Engineer: The target is a glycosyltransferase family 2 protein from Actinoplanes, possibly just one domain of it: MLISVVVPVYNEEHFLRACLDAILRQHEPVHEIVVVDNGSDDATPRILDEYAGRVTILHEPRRGVQHARNRGLDAATGDVLGRIDADTR

The starting nanobody is: QVQLVESGGGVVQTGDSLMLSCTVSGHTSSIKSVGWFRQTPRKQREFVAAIAVVRDKTIYGNSVKGRFTVSRDNAKNMVYLRMNSLKPEDTAVYFCAVVEGPPALSESEKSYDYWGQGTQVTVSS

Co-folded model of the target and the binder:
């Protein structure tokens, strides 16, 4: 089983690092982390670029978490078990 | 340690189709995906399309979705970009690039480890 985690984000510059770092620190690492930037206009894109060697970075300009989630699900190369919001620890 | 050569560029008219090829050579066993980007002189490099080795998963930039198709021929170590319904705004230098990973796919140019030299596509009105 190849586990993919989909993380839609919109203007989460304050929580994004903590969220991604928590996923990356998991005892059993996932197959991939798919982060979908839903048209952020804060520091979110710059923070995501710091993770370019560790997470998939996608962009969804259509506003709405469902659009970002769907883009992540469509791009996932593994089996998706659910989503994690960027403000979740 | 990976070399990329783009080919197939040229001058075409609005509405035409064109197929670009990316020949991938060198140490190819660690490659996770091949992507296409394009660059105009006054704009940032724009993601176009990518194809992952895993399950041949594809992703497309919003400006080309429905018009462009990325595919690969594993036996020839080649990746193709078929561009249909070309518009003047598609005029750019097109680059292929490789992710050795992780991640397997990305729209971020910073995820890509090796880049080709580029091939010019010009679409006349």
């Amino acid at each position: 089983m190849l586990i993919s985690v989909v993380v839609p984000v919109y203007n989460e510059e304050h929580f994004l690092r903590a969220c991604l770092d928590a996923i990356l620190r998991q005892h059993e690492p996932v197959h991939e982390i798919v982060v979908v930037d839903n048209g952020s206009d804060d520091a979110t894109p710059r923070i995501l670029d710091e993770y370019a060697g560790r997470v998939t970075i996608l962009h969804e300009p259509r506003r709405g978490v469902q659009h970002a989630r769907n883009r992540g699900l469509d791009a996932a190369t593994g089996d998706v078990l659910g989503r994690i919001d960027a403000d979740t620890r | 340690q990976v070399q990329l050569v783009e080919s197939g560029g040229g001058v075409v008219q609005t509405g035409d189709s064109l197929m670009l090829s990316c020949t991938v050579s060198g140490h190819t066993s660690s490659i996770k995906s091949v992507g296409w980007f394009r660059q105009t002189p006054r704009k940032q490099r724009e993601f176009v399309a990518a194809i992952a080795v895993v399950r041949d998963k594809t992703i497309y930039g919003n400006s080309v979705k429905g018009r462009f198709t990325v595919s690969r021929d594993n036996a020839k170590n080649m990746v193709y970009l078929r561009m249909n319904s070309l518009k003047p705004e598609d005029t750019a230098v097109y680059f292929c690039a490789v992710v050795e990973g992780p991640p397997a796919l990305s729209e971020s140019e910073k995820s890509y480890d090796y880049w080709g030299q580029g091939t010019q596509v010009t679409v006349s009105s």

Analyst: Every structure and outcome here is a computed prediction, and none comes from an experiment.

Engineer: Numbering each chain sequentially from its first residue, the first trial is S108L, in the binder's CDR3. How does it fare?

Analyst: It ranks worse than the starting design, which remains the template. S108 rests against the target's I57, and leucine might seem a natural hydrophobic partner for that residue. But the variant's binding pose is uncertain, so there are no new contacts to read. The longer side chain may simply not fit.

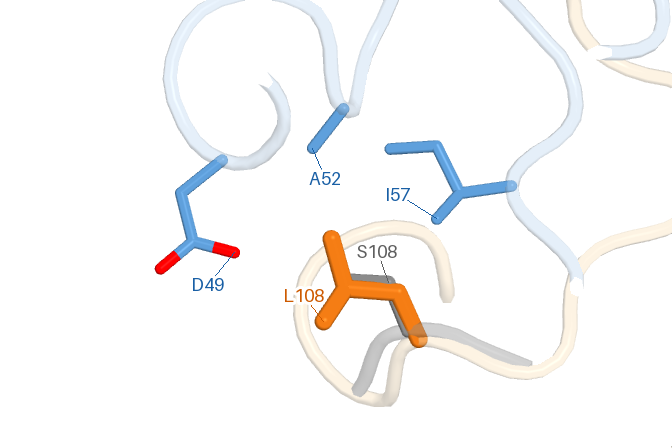
S108L is shown near target D49, A52 and I57, with the old side chain gray, the new one orange and the target's residues blue. Throughout, dashed lines are the polar contacts of just the one model drawn; the text counts only contacts that most of the models share.

Engineer: What about S108T at the same spot?

Analyst: That ranks far worse, again with no reliable placement on the target. Threonine keeps serine's hydroxyl and adds only a methyl group, yet does worse than leucine, so size alone can't be the explanation. Branching right next to the backbone may be especially awkward beside target I57.

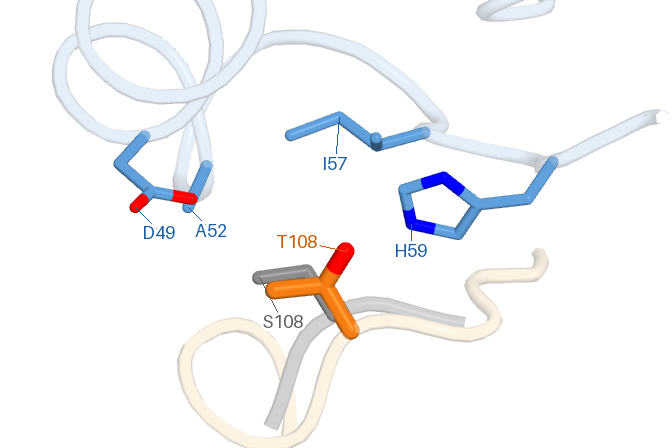
S108T is shown with target D49, A52, I57 and H59.

Engineer: Elsewhere in CDR3, what does S106I do?

Analyst: The design ranks far worse. The hydroxyl of S106 makes a hydrogen bond to the backbone of target I57, in a strand. Isoleucine has no side-chain group that can make that bond, and it adds bulk. Either could matter, and the variant's position is too uncertain to say which.

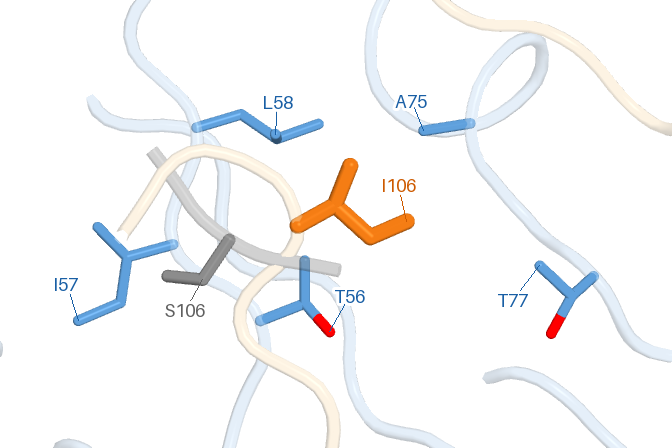
S106I appears beside target T56, I57, L58, A75 and T77.

Engineer: The next trial combines R55E in CDR2 with P103E in CDR3.

Analyst: Together they rank far worse, leaving no dependable model of the complex. Binder R55 donates a hydrogen bond to the backbone of target T77, which a charged glutamate can't do. P103 lies against target G53, V55 and T56, where a charge might be costly to bury. Both swaps are plausible culprits, and this trial can't separate them.

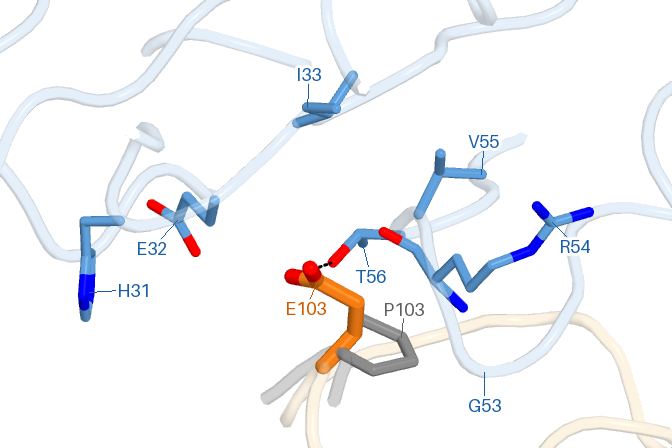
P103E is shown with nearby target residues, including G53, R54, V55 and T56.

Engineer: How does K57M, in CDR2, compare with the template?

Analyst: It ranks worse. Binder K57 hydrogen-bonds to the backbone of target D74 and leans on D74, A75 and T77. Methionine keeps the contact with A75 and T77 but lets go of D74. Elsewhere, binder V54 loses touch with target T77, and binder K110 loses its salt bridge to target D49. The changes are spread out, so I can't pin the drop on any one of them.

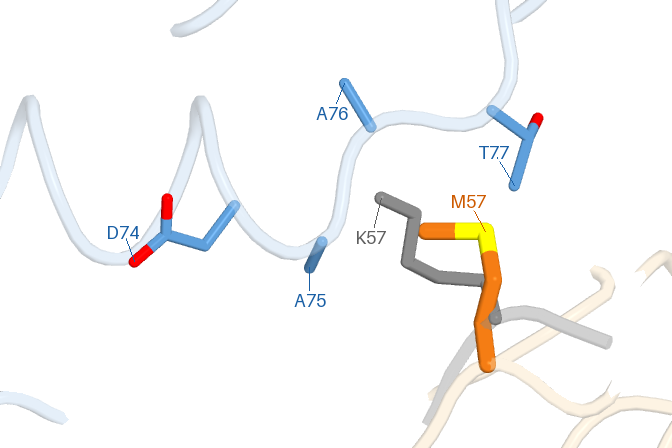
K57M is shown alongside target D74, A75, A76 and T77.

Engineer: And S111F, back in CDR3?

Analyst: This one ranks far worse. S111 hydrogen-bonds to the backbone of target A52, in a loop. Phenylalanine removes the hydroxyl and puts a large ring where a short side chain reaches the target's main chain. No trustworthy pose emerges, so crowding and the missing bond are both only likely causes.

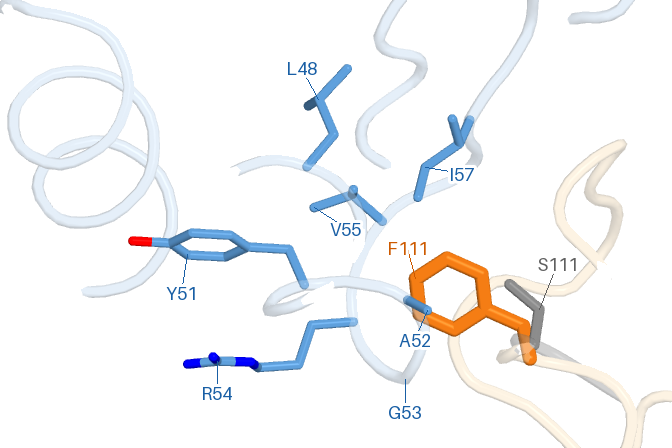
S111F is laid onto the earlier design's pose, near target residues including Y51, A52, G53 and V55.

Engineer: What happens with S106T?

Analyst: It ranks worse, though less severely than isoleucine does here. Threonine preserves the hydrogen bond to the backbone of target I57 and adds contact with target T56, while binder V54 comes away from target T77. The hydroxyl may be what softens the drop, but keeping it isn't enough. Both replacements branch next to the backbone, which suggests that this position prefers serine's slimmer shape.

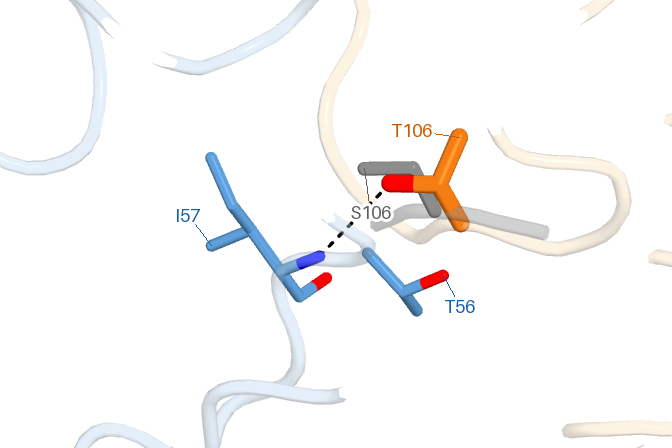
S106T is shown next to target T56 and I57.

Engineer: Now take V54I and K57L together, both in CDR2.

Analyst: The pair ranks better and becomes the template. Binder I54 touches target T77, as valine did. Binder L57 also sits against T77, giving up lysine's hydrogen bond to target D74 and its close contact with D74 and A75. Branched hydrophobic side chains may suit the methyl group of T77. Neither swap is tried alone, so the credit stays with the pair. Since methionine also loses the D74 bond and ranks worse, the presence or absence of that bond doesn't decide the outcome by itself.

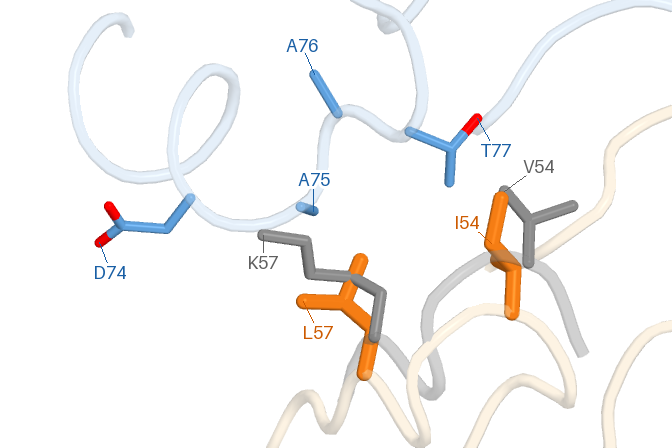
K57L and V54I are shown with target D74, A75, A76 and T77.

Engineer: On that template, how do I59M in CDR2 and P102S in CDR3 do?

Analyst: They rank far worse, and the binder has no clear placement. Binder I59 only grazes target L58 and A75, while P102 brushes target A52, G53 and R54. Such light contacts hardly explain so large a drop. Both replacements are more flexible and might loosen their loops, but I can't tell which is responsible.

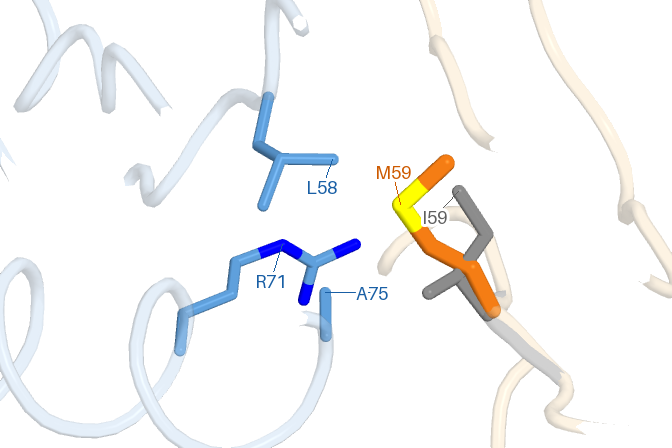
I59M is laid onto the earlier design's pose, beside target L58, R71 and A75.

Engineer: What is the result for P103L?

Analyst: Leucine there ranks far worse. The proline ring nestles against target G53, V55 and T56 and also restricts the binder's own backbone. Leucine is nonpolar too, but it reaches farther and lacks that constraint. With the variant's pose unresolved, I can only infer that hydrophobicity is no substitute for proline's shape.

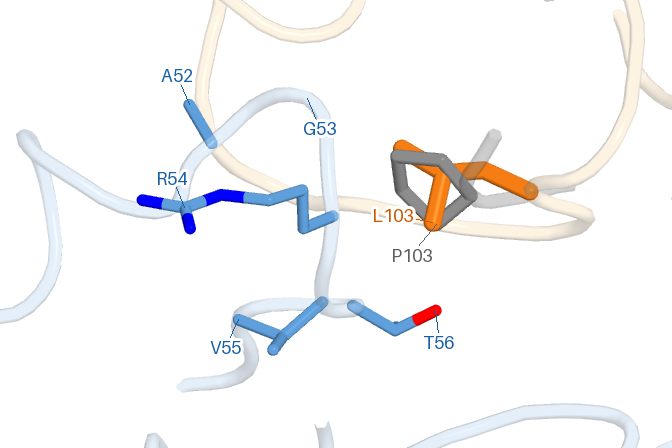
P103L is shown against the target stretch from A52 to T56.

Engineer: Further along CDR3 there's L105S.

Analyst: It ranks far worse, with no convincing bound arrangement. L105 hydrogen-bonds to target T56 through its own backbone, which serine could do as well, so the contact doesn't explain the result. The leucine side chain may help hold CDR3 in the shape that presents that backbone.

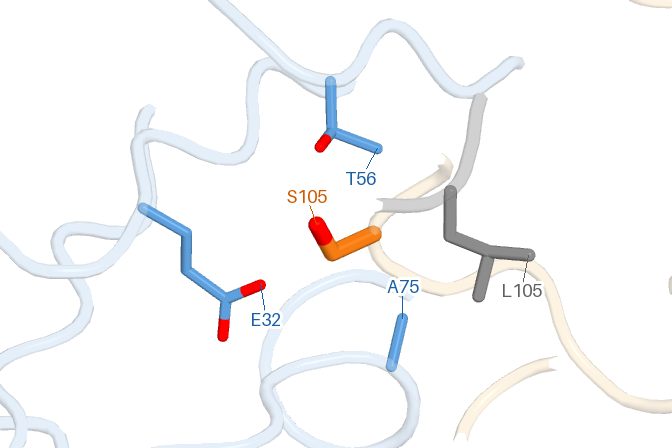
L105S appears with target E32, T56 and A75.

Engineer: How about S108D?

Analyst: Aspartate ranks far worse and leaves the pose in doubt. It replaces the neutral serine touching target I57 with a negative charge, near the target's own acidic D49, so repulsion is possible. But leucine and threonine lose without any charge. The broader reading is that this site has little tolerance for anything larger than serine.

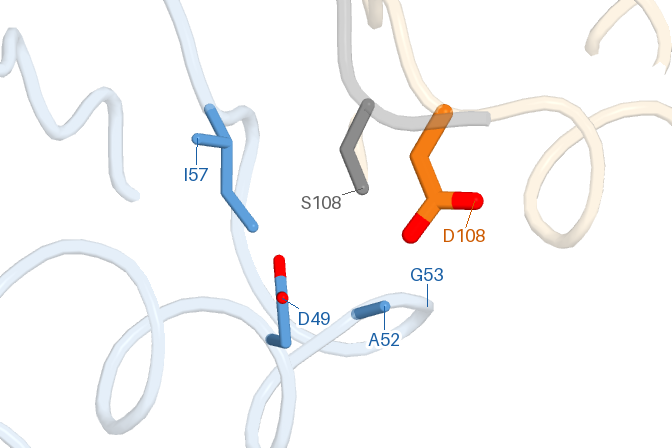
S108D is shown near target D49, A52, G53 and I57.

Engineer: What does K110L do, also in CDR3?

Analyst: It ranks better, and the template now carries it along with V54I and K57L. K110 both touches target D49, in a helix, and forms a salt bridge with it. Leucine keeps the touch without the charge pair. A surface salt bridge can be worth little, because water competes for both charges and a flexible lysine has to be held still. That may be why leucine comes out ahead, though the contacts show no new interaction to account for it.

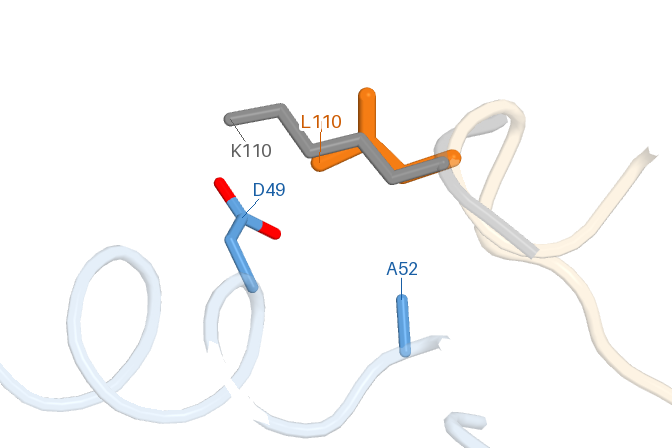
K110L is shown beside target D49 and A52.

Engineer: Next is A104L, in the same loop.

Analyst: The variant ranks far worse and can't be placed with confidence. A104 has no persistent contact with the target, so no lost interaction explains this. It does sit between binder P103 and L105, which both engage target T56, and a bigger side chain might disturb their approach.

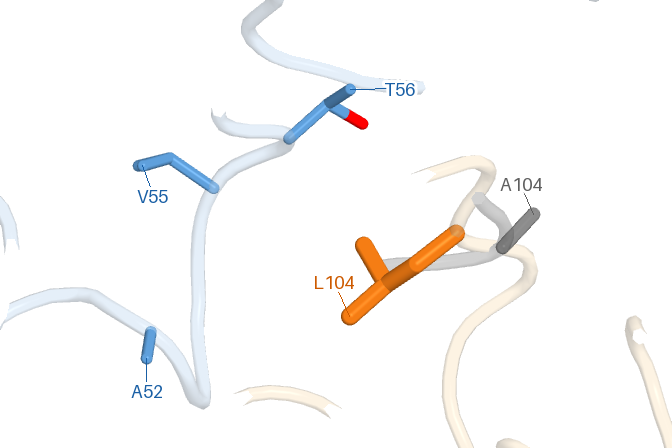
A104L is laid onto the earlier design's pose, near target A52, V55 and T56.

Engineer: And V99I, near the start of CDR3?

Analyst: That ranks better, so it joins the template. Neither valine nor isoleucine makes lasting contact with the target, and the interface offers no explanation. The extra carbon might improve packing within the nanobody and steady the base of the loop, but that is conjecture.

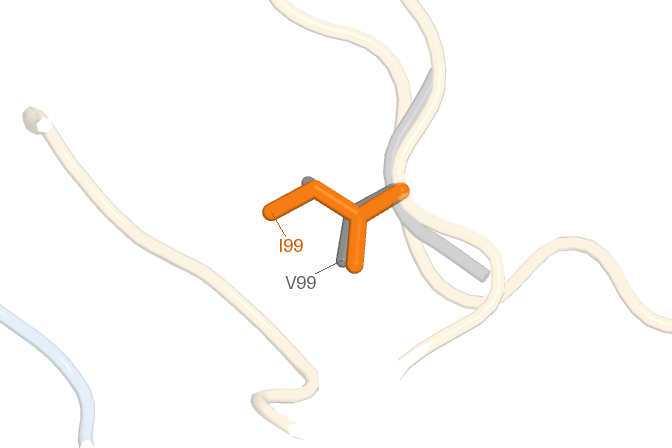
V99I is shown with no target residue close enough to be drawn.

Engineer: How does P103F turn out?

Analyst: Phenylalanine ranks far worse than the template's proline. Like leucine, it yields no credible pose to replace the contacts with target G53, V55 and T56. An aromatic ring offers plenty of nonpolar surface, but this patch seems unable to use it, or else the loop depends on proline's stiffness.

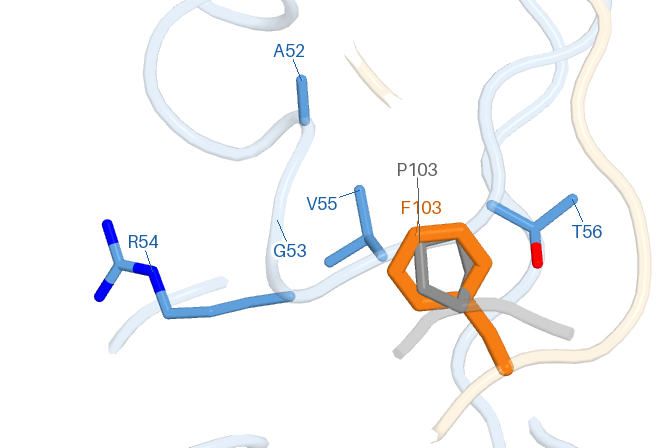
P103F is shown with target A52, G53, R54, V55 and T56.

Engineer: What about P103A together with L110K, which restores the original lysine?

Analyst: The combination ranks worse, so the template stands. Binder A103 keeps contact with target V55 and forms a backbone-to-backbone hydrogen bond with G53, possible because alanine has the amide hydrogen that proline lacks. It loses proline's snug fit against G53 and T56. Binder K110 touches target D49 without recovering the salt bridge.

The loop's other bonds shift too. Binder S108 gains a hydrogen bond to target D49, S111 switches from the backbone of target A52 to that of G53, and S106 loses its bond to target I57. Alanine appears to fit, but with the loop seated differently. Lysine has already ranked below leucine at 110, so the drop can't be assigned to alanine alone.

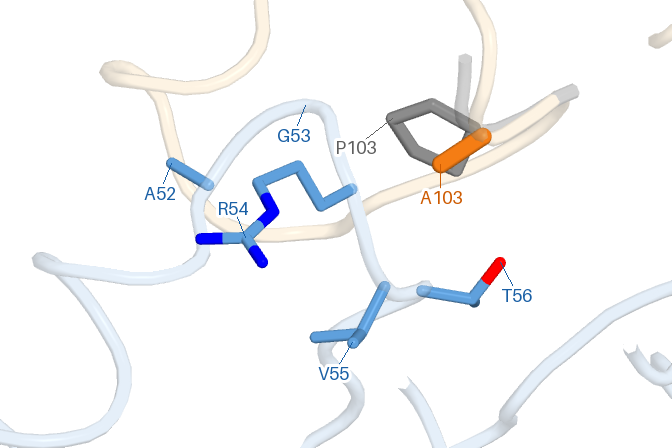
P103A is shown beside target A52, G53, R54, V55 and T56.

Engineer: Which design is best overall?

Analyst: The one carrying V54I, K57L, V99I and K110L. It ranks far better than the start, and its interface is predicted with confidence.

Its sequence is: QVQLVESGGGVVQTGDSLMLSCTVSGHTSSIKSVGWFRQTPRKQREFVAAIAVIRDLTIYGNSVKGRFTVSRDNAKNMVYLRMNSLKPEDTAVYFCAVIEGPPALSESELSYDYWGQGTQVTVSS

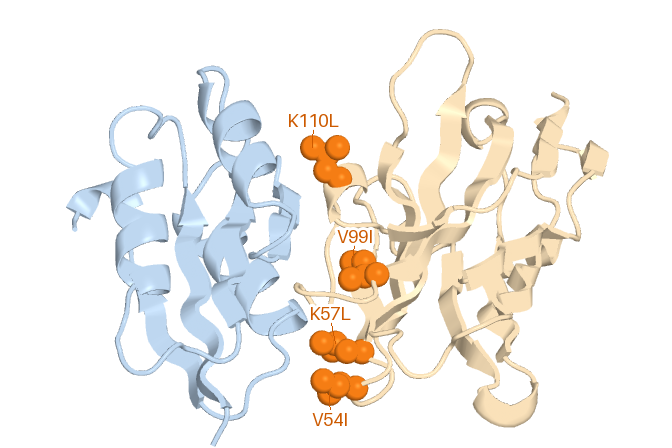
The final complex is shown with the target pale blue, the binder pale orange and the side chains that differ from the start as orange spheres.

Engineer: So what does this target want from a binder?

Analyst: The predictions favor a CDR3 fitted closely along the target's strand from T56 to H59 and the loop before it. They keep compact, rigid P103 against target G53, V55 and T56, and L105 with its backbone bonded to T56. Small serines suit binder positions 106, 108 and 111: S106 and S111 bond to the backbone of target I57 and A52, and S108 rests on I57.

Binder E107 pairs backbones with target I57, touches L58 and H59, bonds to the H59 backbone and forms a salt bridge with R71. In the framework, the backbone of Y60 bonds to target R71, and N62 touches target P61. Those binder positions are never swapped, so their preferences are untested.

Around that core, the predictions favor leucine over lysine at binder position 110, against target D49. They favor L57, which in the final model meets target A75 and T77, when it comes with I54, while binder R55 keeps its bond to the T77 backbone. Isoleucine is preferred at 99, away from the target.

What they discourage is extra bulk at binder positions 103, 104, 106, 108 and 111, even a single methyl at 106 or 108, along with aspartate at 108 and shrinking L105 to serine.